User: The target is the HTH LytTR-type domain-containing protein from Pedobacter.

Target sequence: MLSTQNSAQKLIISNSDYIHVVQFDEIVFCQSDGCYTHINLHNGQKHTLAKSLSKICTQLSSNQFIRISQTYLINKTFVNKIDRKKKNLYLLDRITVPFTISLKNLMELISDSIHPKINLTDADNG

Starting minibinder: MDYPYELVLTGLTEEEFRRVLERFRREYPEYNRRFRDYMRRNGANYQFVFEADDEDMLEAFISVLQEEFGEVLIEA

In silico complex, binder last:
């Protein structure tokens, strides 16, 4: 076990009243909207940030998130159905998002286990 | 003592919040005894409260959060 580091696996979102420490497992998907990104949580909450989806992707550095188009980053743990003909993903049985990556690539990314390969770091290498 | 400046945090475990507080006390020893912290249960979730006598201490606490968990993103 790495003694010092562990990826945080949290996103910290601040507004005037609260600091919401959002676990990666609560994030269902993120949606680009102009210069904003919407973070959609499992409980129905939505947080809007004035940052690009690409920047949000770097803070969500875990293979549980898949960039399926320029517009959508999704959490694969919530995918329950893929419509291969319409090229849509269903999240939580109620959210439909289109994907533009190839079906083969999508299936490979969904099947890949969430692993700490990138996060196994300095100590083991010594 | 009156602590009019507060941060309310959700989504941390007790161990994570304690780790942030330990780092805060180490990095800002000049602020010791000028804040209080407590935990309260809200159903199945925890809320952590950091209260301070100086607004600058909130920014310092947020700086420590960023060291532990990465950049704090400001909601639009």
């Amino acid at each position: 076990m790495l003694s010092t580091q562990n990826s945080a696996q949290k996103l910290i979102i601040s507004n005037s009243d609260y600091i919401h420490v959002v676990q990666f497992d609560e994030i269902v998907f993120c949606q680009s909207d102009g210069c904003y990104t919407h973070i959609n949580l499992h409980n129905g909450q939505k947080h809007t940030l004035a940052k690009s989806l690409s920047k949000i992707c770097t803070q969500l550095s875990s293979n549980q998130f898949i960039r399926i188009s320029q517009t959508y980053l999704i959490n694969k743990t919530f995918v329950n159905k893929i419509d291969r003909k319409k090229k849509n993903l269903y999240l939580l049985d109620r959210i439909t998002v289109p994907f533009t990556i190839s079906l083969k690539n999508l299936m490979e990314l969904i099947s890949d286990s969430i692993h700490p390969k990138i996060n196994l770091t300095d100590a083991d290498n010594g | 003592m009156d602590y009019p400046y507060e941060l309310v945090l959700t989504g941390l475990t007790e161990e994570e919040f304690r780790r942030v507080l330990e780092r805060f006390r180490r990095e800002y020893p000049e602020y010791n005894r000028r804040f209080r912290d407590y935990m309260r249960r809200n159903g199945a979730n925890y809320q952590f409260v950091f209260e301070a006598d100086d607004e600058d201490m909130l920014e310092a606490f947020i700086s420590v959060l960023q060291e532990e968990f990465g950049e704090v993103l400001i909601e639009a």

Model: All structures and binding effects here are computed estimates, untested by experiment.

User: Does F69Y leave the binder's affinity intact?

Model: Predicted affinity actually increases, so this variant becomes the template. In the binder's second helix, tyrosine keeps phenylalanine's packing against target K10 and I12. The gain may be indirect: binder T10 now hydrogen-bonds to target H20 and binder L65 reaches target I12, although binder L9 leaves target I19.

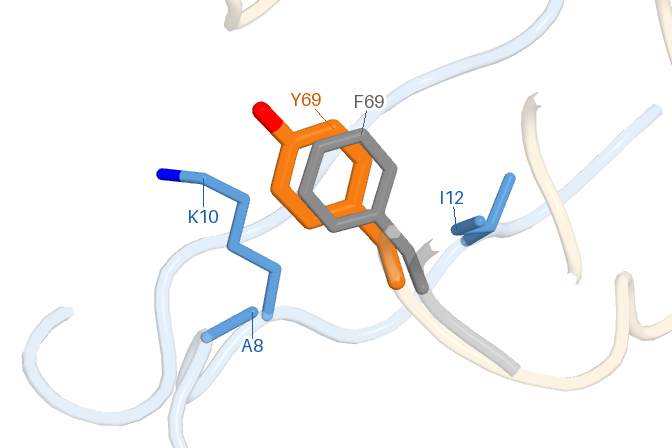
F69Y (old side chain gray, new orange) beside target A8, K10 and I12 (blue). The close-ups each come from a single predicted structure, whose polar contacts are dashed; the description keeps to bonds found in a majority of the models.

User: Is binding impaired by V72I?

Model: Yes, in the prediction. Either side chain at this loop position rests on target I12, but binder L65 loses target I12 and I19. The extra methylene may disturb a snug fit, so valine stays.

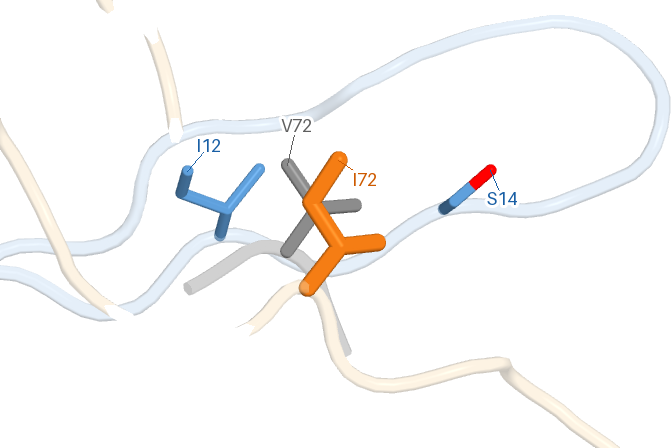
V72I with target I12 and S14.

User: What's the binding verdict on L73N?

Model: Favorable: stronger predicted binding, and a new template. Leucine in this loop packs against target L11, L49, K51 and Q59. Asparagine retains L49 and the backbone pairing with target I12 and S14, while adding hydrogen bonds to K51, Q59 and the I12 backbone. An amide seems to suit these polar partners better.

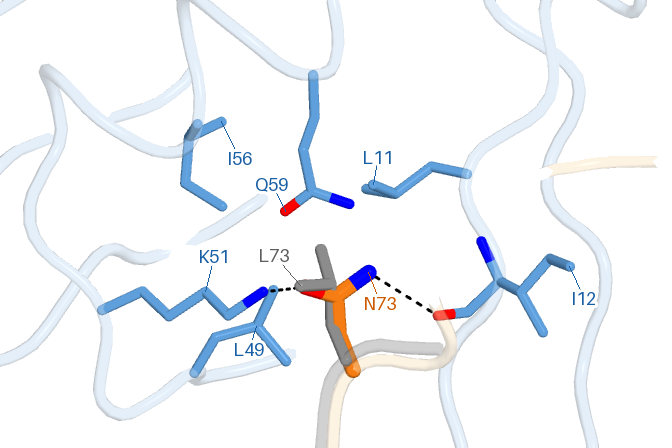
L73N among target L11, I12, L49, K51, I56 and Q59.

User: Rate A76N as a modification to binding.

Model: Very harmful, most likely: the model finds no reliable bound arrangement. The terminal alanine nestles against target Y36 and T48 and pairs with the T48 backbone. Asparagine may be too large or polar there.

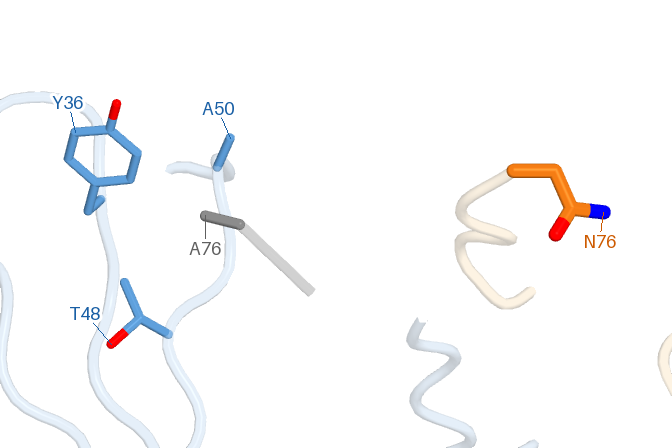
A76N overlaid on the template's pose, with target Y36, T48 and A50.

User: Explain what E68K does to binding.

Model: It leaves predicted binding about unchanged, and is not adopted. Both residues only graze target A8 from the second helix, which may be why reversing the charge matters little.

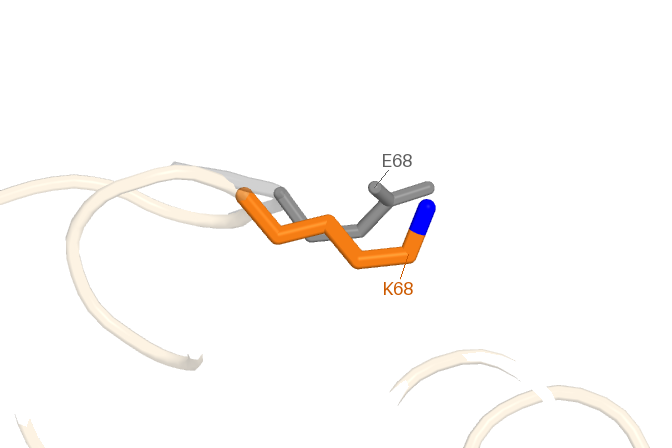
E68K, with no target residue near enough to draw.

User: Choose one label for G11Y: beneficial, detrimental, or neutral.

Model: Detrimental, severely, with no dependable complex predicted. This glycine follows the binder's first strand and hydrogen-bonds through its backbone to target Q23. Tyrosine could crowd the target or disfavor a turn that glycine makes easily.

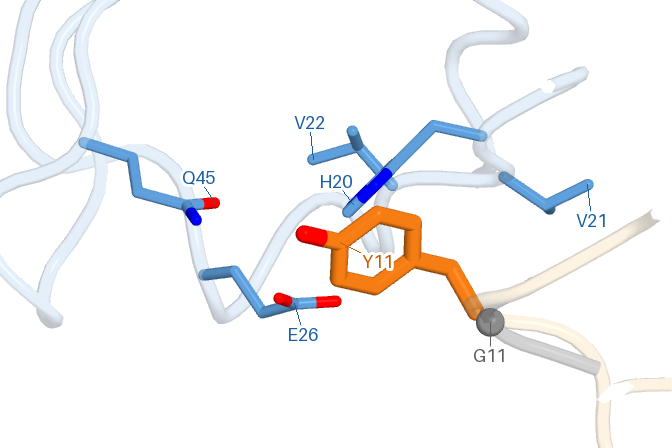
G11Y overlaid on the template's pose, with target H20, V21, V22, E26 and Q45.

User: Does affinity hold up with V72W?

Model: No, predicted affinity drops sharply. Tryptophan extends the loop's contact from target I12 to S14, but binder G11 loses target Q23 and binder L65 loses I12. As with isoleucine, added bulk seems to unsettle other contacts.

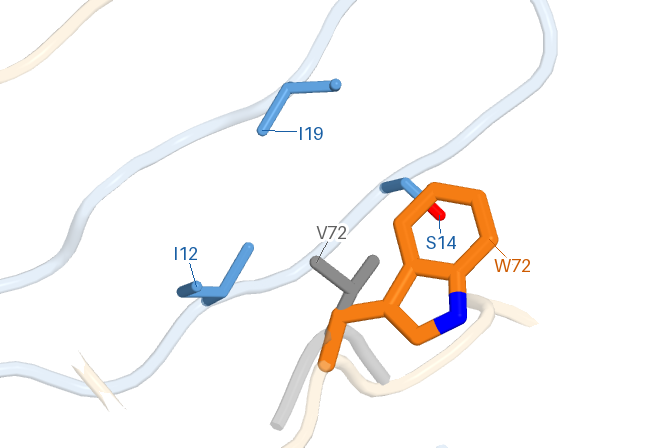
V72W with target I12, S14 and I19.

User: Is binding impaired by E71M?

Model: Yes, heavily, by the prediction. The loop glutamate forms a salt bridge with target K51, whereas methionine lies against target K10, I12 and V21. That change of partners suggests a less favorable placement.

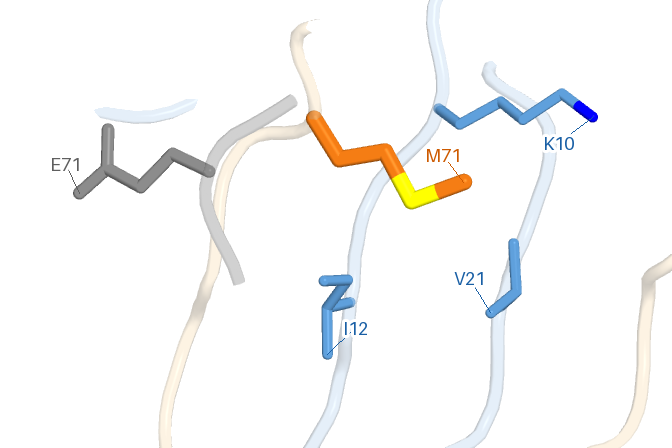
E71M with target K10, I12 and V21, the template binder overlaid on the variant's pose.

User: What's the verdict on E71P?

Model: Favorable: modeled binding strengthens, and this becomes the template. Proline also gives up the salt bridge to target K51, so losing that bridge alone is unlikely to explain methionine's result. It packs against target Q59, and its ring may hold the loop in a suitable shape.

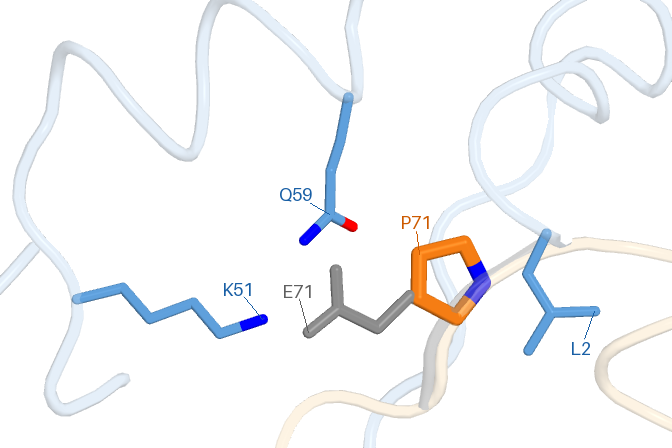
E71P with target L2, K51 and Q59.

User: Rate E67Y for its effect on binding.

Model: Neutral, most likely, going by the prediction, so the template stands. Neither glutamate nor tyrosine makes lasting contact with the target from this spot on the second helix.

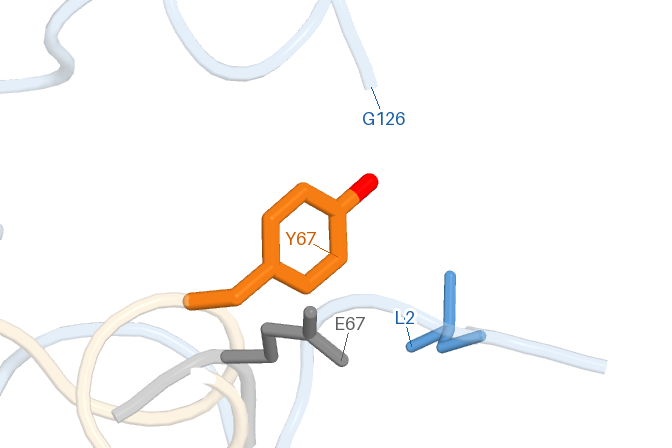
E67Y with target L2 and G126.

User: Explain what E75Q does to binding.

Model: It impairs predicted binding. Near the binder's end, both residues pack against target I13 and H47, hydrogen-bond to H47 and pair with the S14 backbone. Glutamine, however, loses the hydrogen bond to target N15, perhaps because its amide is a poorer acceptor than a carboxylate. Glutamate stays.

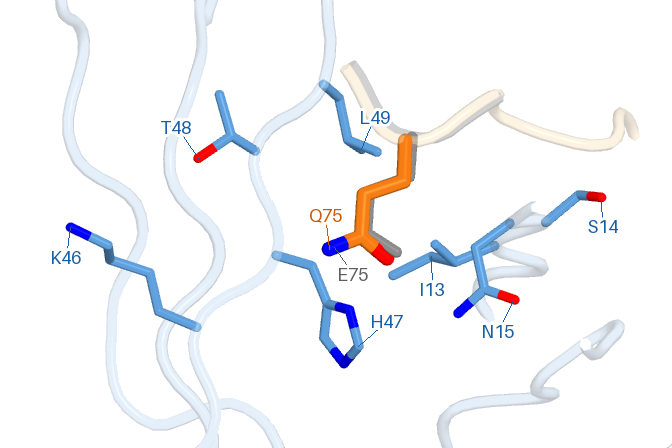
E75Q among target I13, S14, N15, H47 and their neighbors.

User: Is T10I beneficial, detrimental, or neutral?

Model: Beneficial in the model, and carried into the template. The binder's first strand still pairs with the backbone of target I19 and V21. Threonine's hydrogen bond to target H20 gives way to packing against Y18 and H20. Isoleucine is likewise β-branched, which suits a strand, and probably covers those rings better.

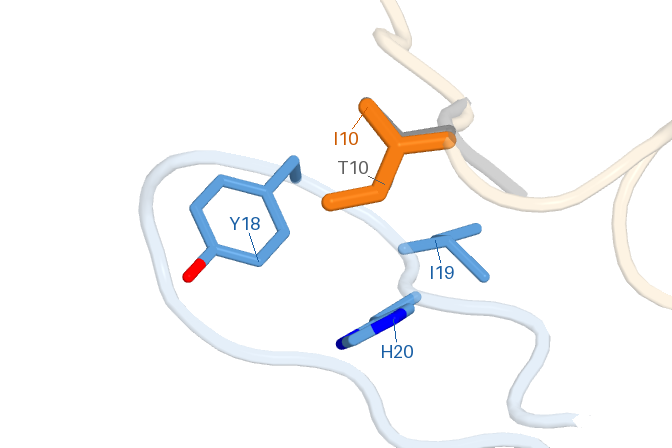
T10I with target Y18, I19 and H20.

User: Does L12F leave affinity intact?

Model: No, predicted affinity falls steeply, and no convincing binding mode emerges. Leucine, in the loop after the first strand, sits against target V21. A rigid aromatic ring may not fit that space.

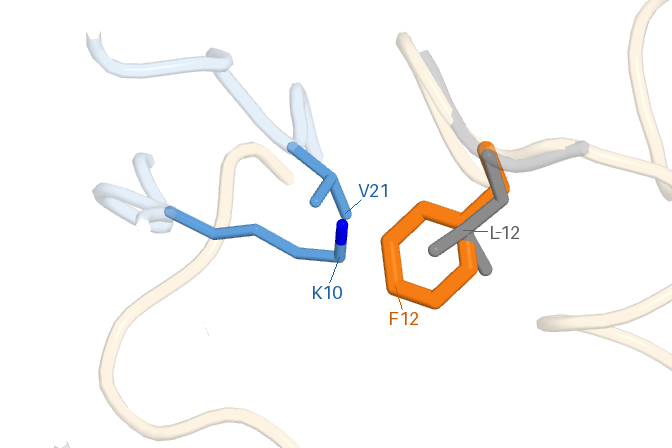
L12F overlaid on the template's pose, with target K10 and V21.

User: Is binding impaired by V72I on the current template?

Model: Yes, and the predicted loss is now large. Isoleucine still touches target I12, and binder Y69 and N73 gain contact with target I12 and I13, respectively. Yet binder I10 loses target H20 and binder I62 loses target I19, again suggesting that extra bulk shifts the fit.

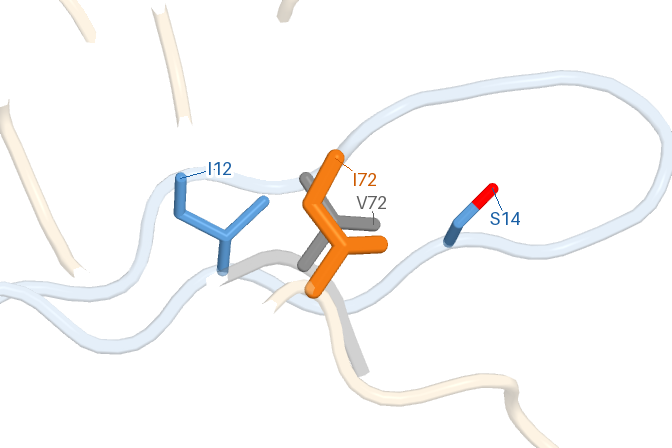
V72I with target I12 and S14.

User: What's the binding verdict on L65S?

Model: Unfavorable: much weaker predicted binding, with no trustworthy docking arrangement. Leucine reaches from the second helix onto target I12 and I19. Small, polar serine presumably leaves this hydrophobic patch uncovered and may also loosen the binder's fold.

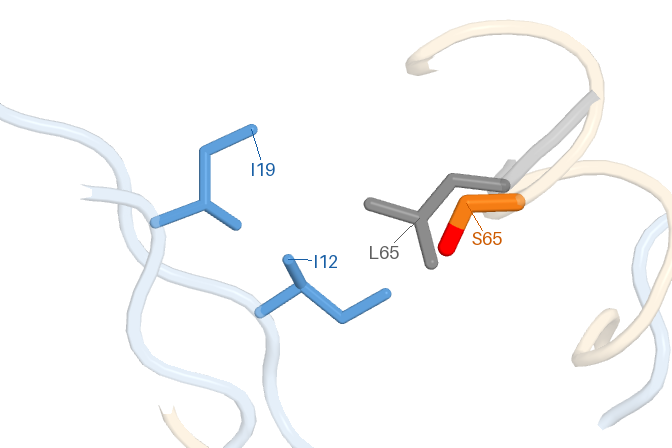
L65S overlaid on the template's pose, with target I12 and I19.

User: Rate N73T as a modification.

Model: Most likely harmful to predicted binding, so asparagine remains. Threonine preserves the backbone pairing, the packing on target L49 and the hydrogen bond to Q59. It only packs against K51, though, and loses the side-chain bond to the I12 backbone. Polarity alone seems insufficient without the amide's reach and geometry.

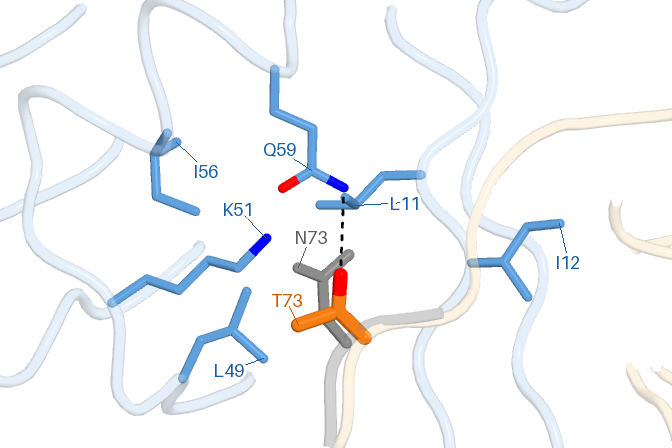
N73T among target L11, I12, L49, K51, I56 and Q59.

User: Explain what I10Y does to binding.

Model: It impairs modeled binding and is dropped. Tyrosine keeps the packing against target Y18 and H20 and the backbone pairing with I19 and V21, so the contacts don't explain the loss.

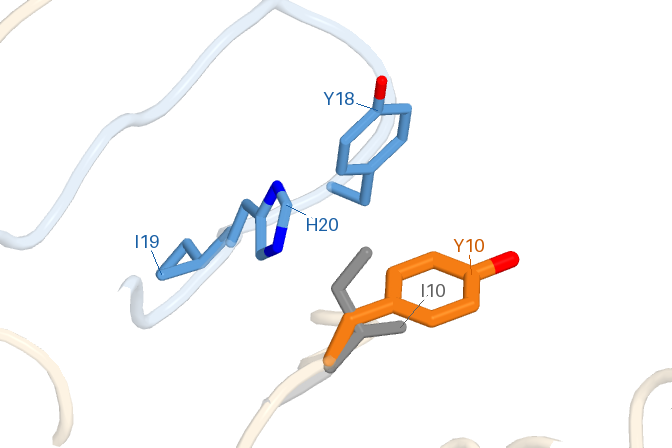
I10Y with target Y18, I19 and H20.

User: Which design comes out best overall?

Model: The one combining T10I, F69Y, E71P and L73N. It is predicted to bind far better than the starting design, with a confidently modeled interface.

Its sequence: MDYPYELVLIGLTEEEFRRVLERFRREYPEYNRRFRDYMRRNGANYQFVFEADDEDMLEAFISVLQEEYGPVNIEA

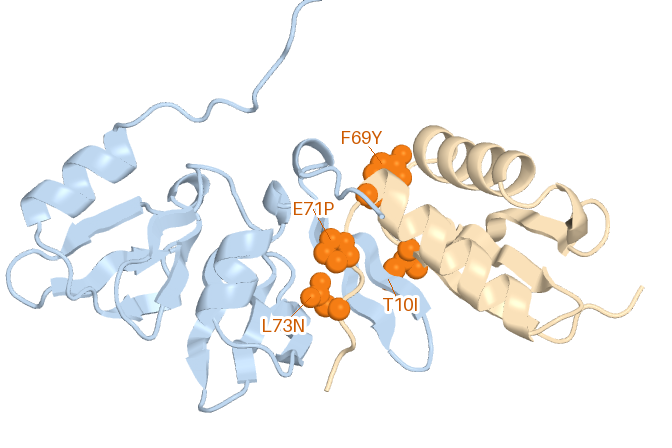
The final complex, target pale blue and binder pale orange, with side chains that differ from the start as orange spheres.

User: What does this target want from a binder?

Model: The predictions favor backbone pairing along two stretches: binder V8 and I10 with target I19 and V21, and binder N73, E75 and A76 with target I12, S14 and T48.

Around that pairing, they favor closely fitted aliphatic side chains: binder I10 against target Y18 and H20, L12 on V21, L65 over I12 and I19, and V72 on I12. Tyrosine suits binder position 69, near target A8 and K10, and proline suits 71, beside target Q59.

Polar groups do best when precisely matched, with an amide at binder position 73 for target K51, Q59 and the I12 backbone, and a carboxylate at 75 for target N15 and H47.

The predictions argue against enlarging binder G11, L12, V72 or A76, and against tyrosine at 10, serine at 65 or methionine at 71. Positions 67 and 68 tolerate the replacements tried but gain nothing from them.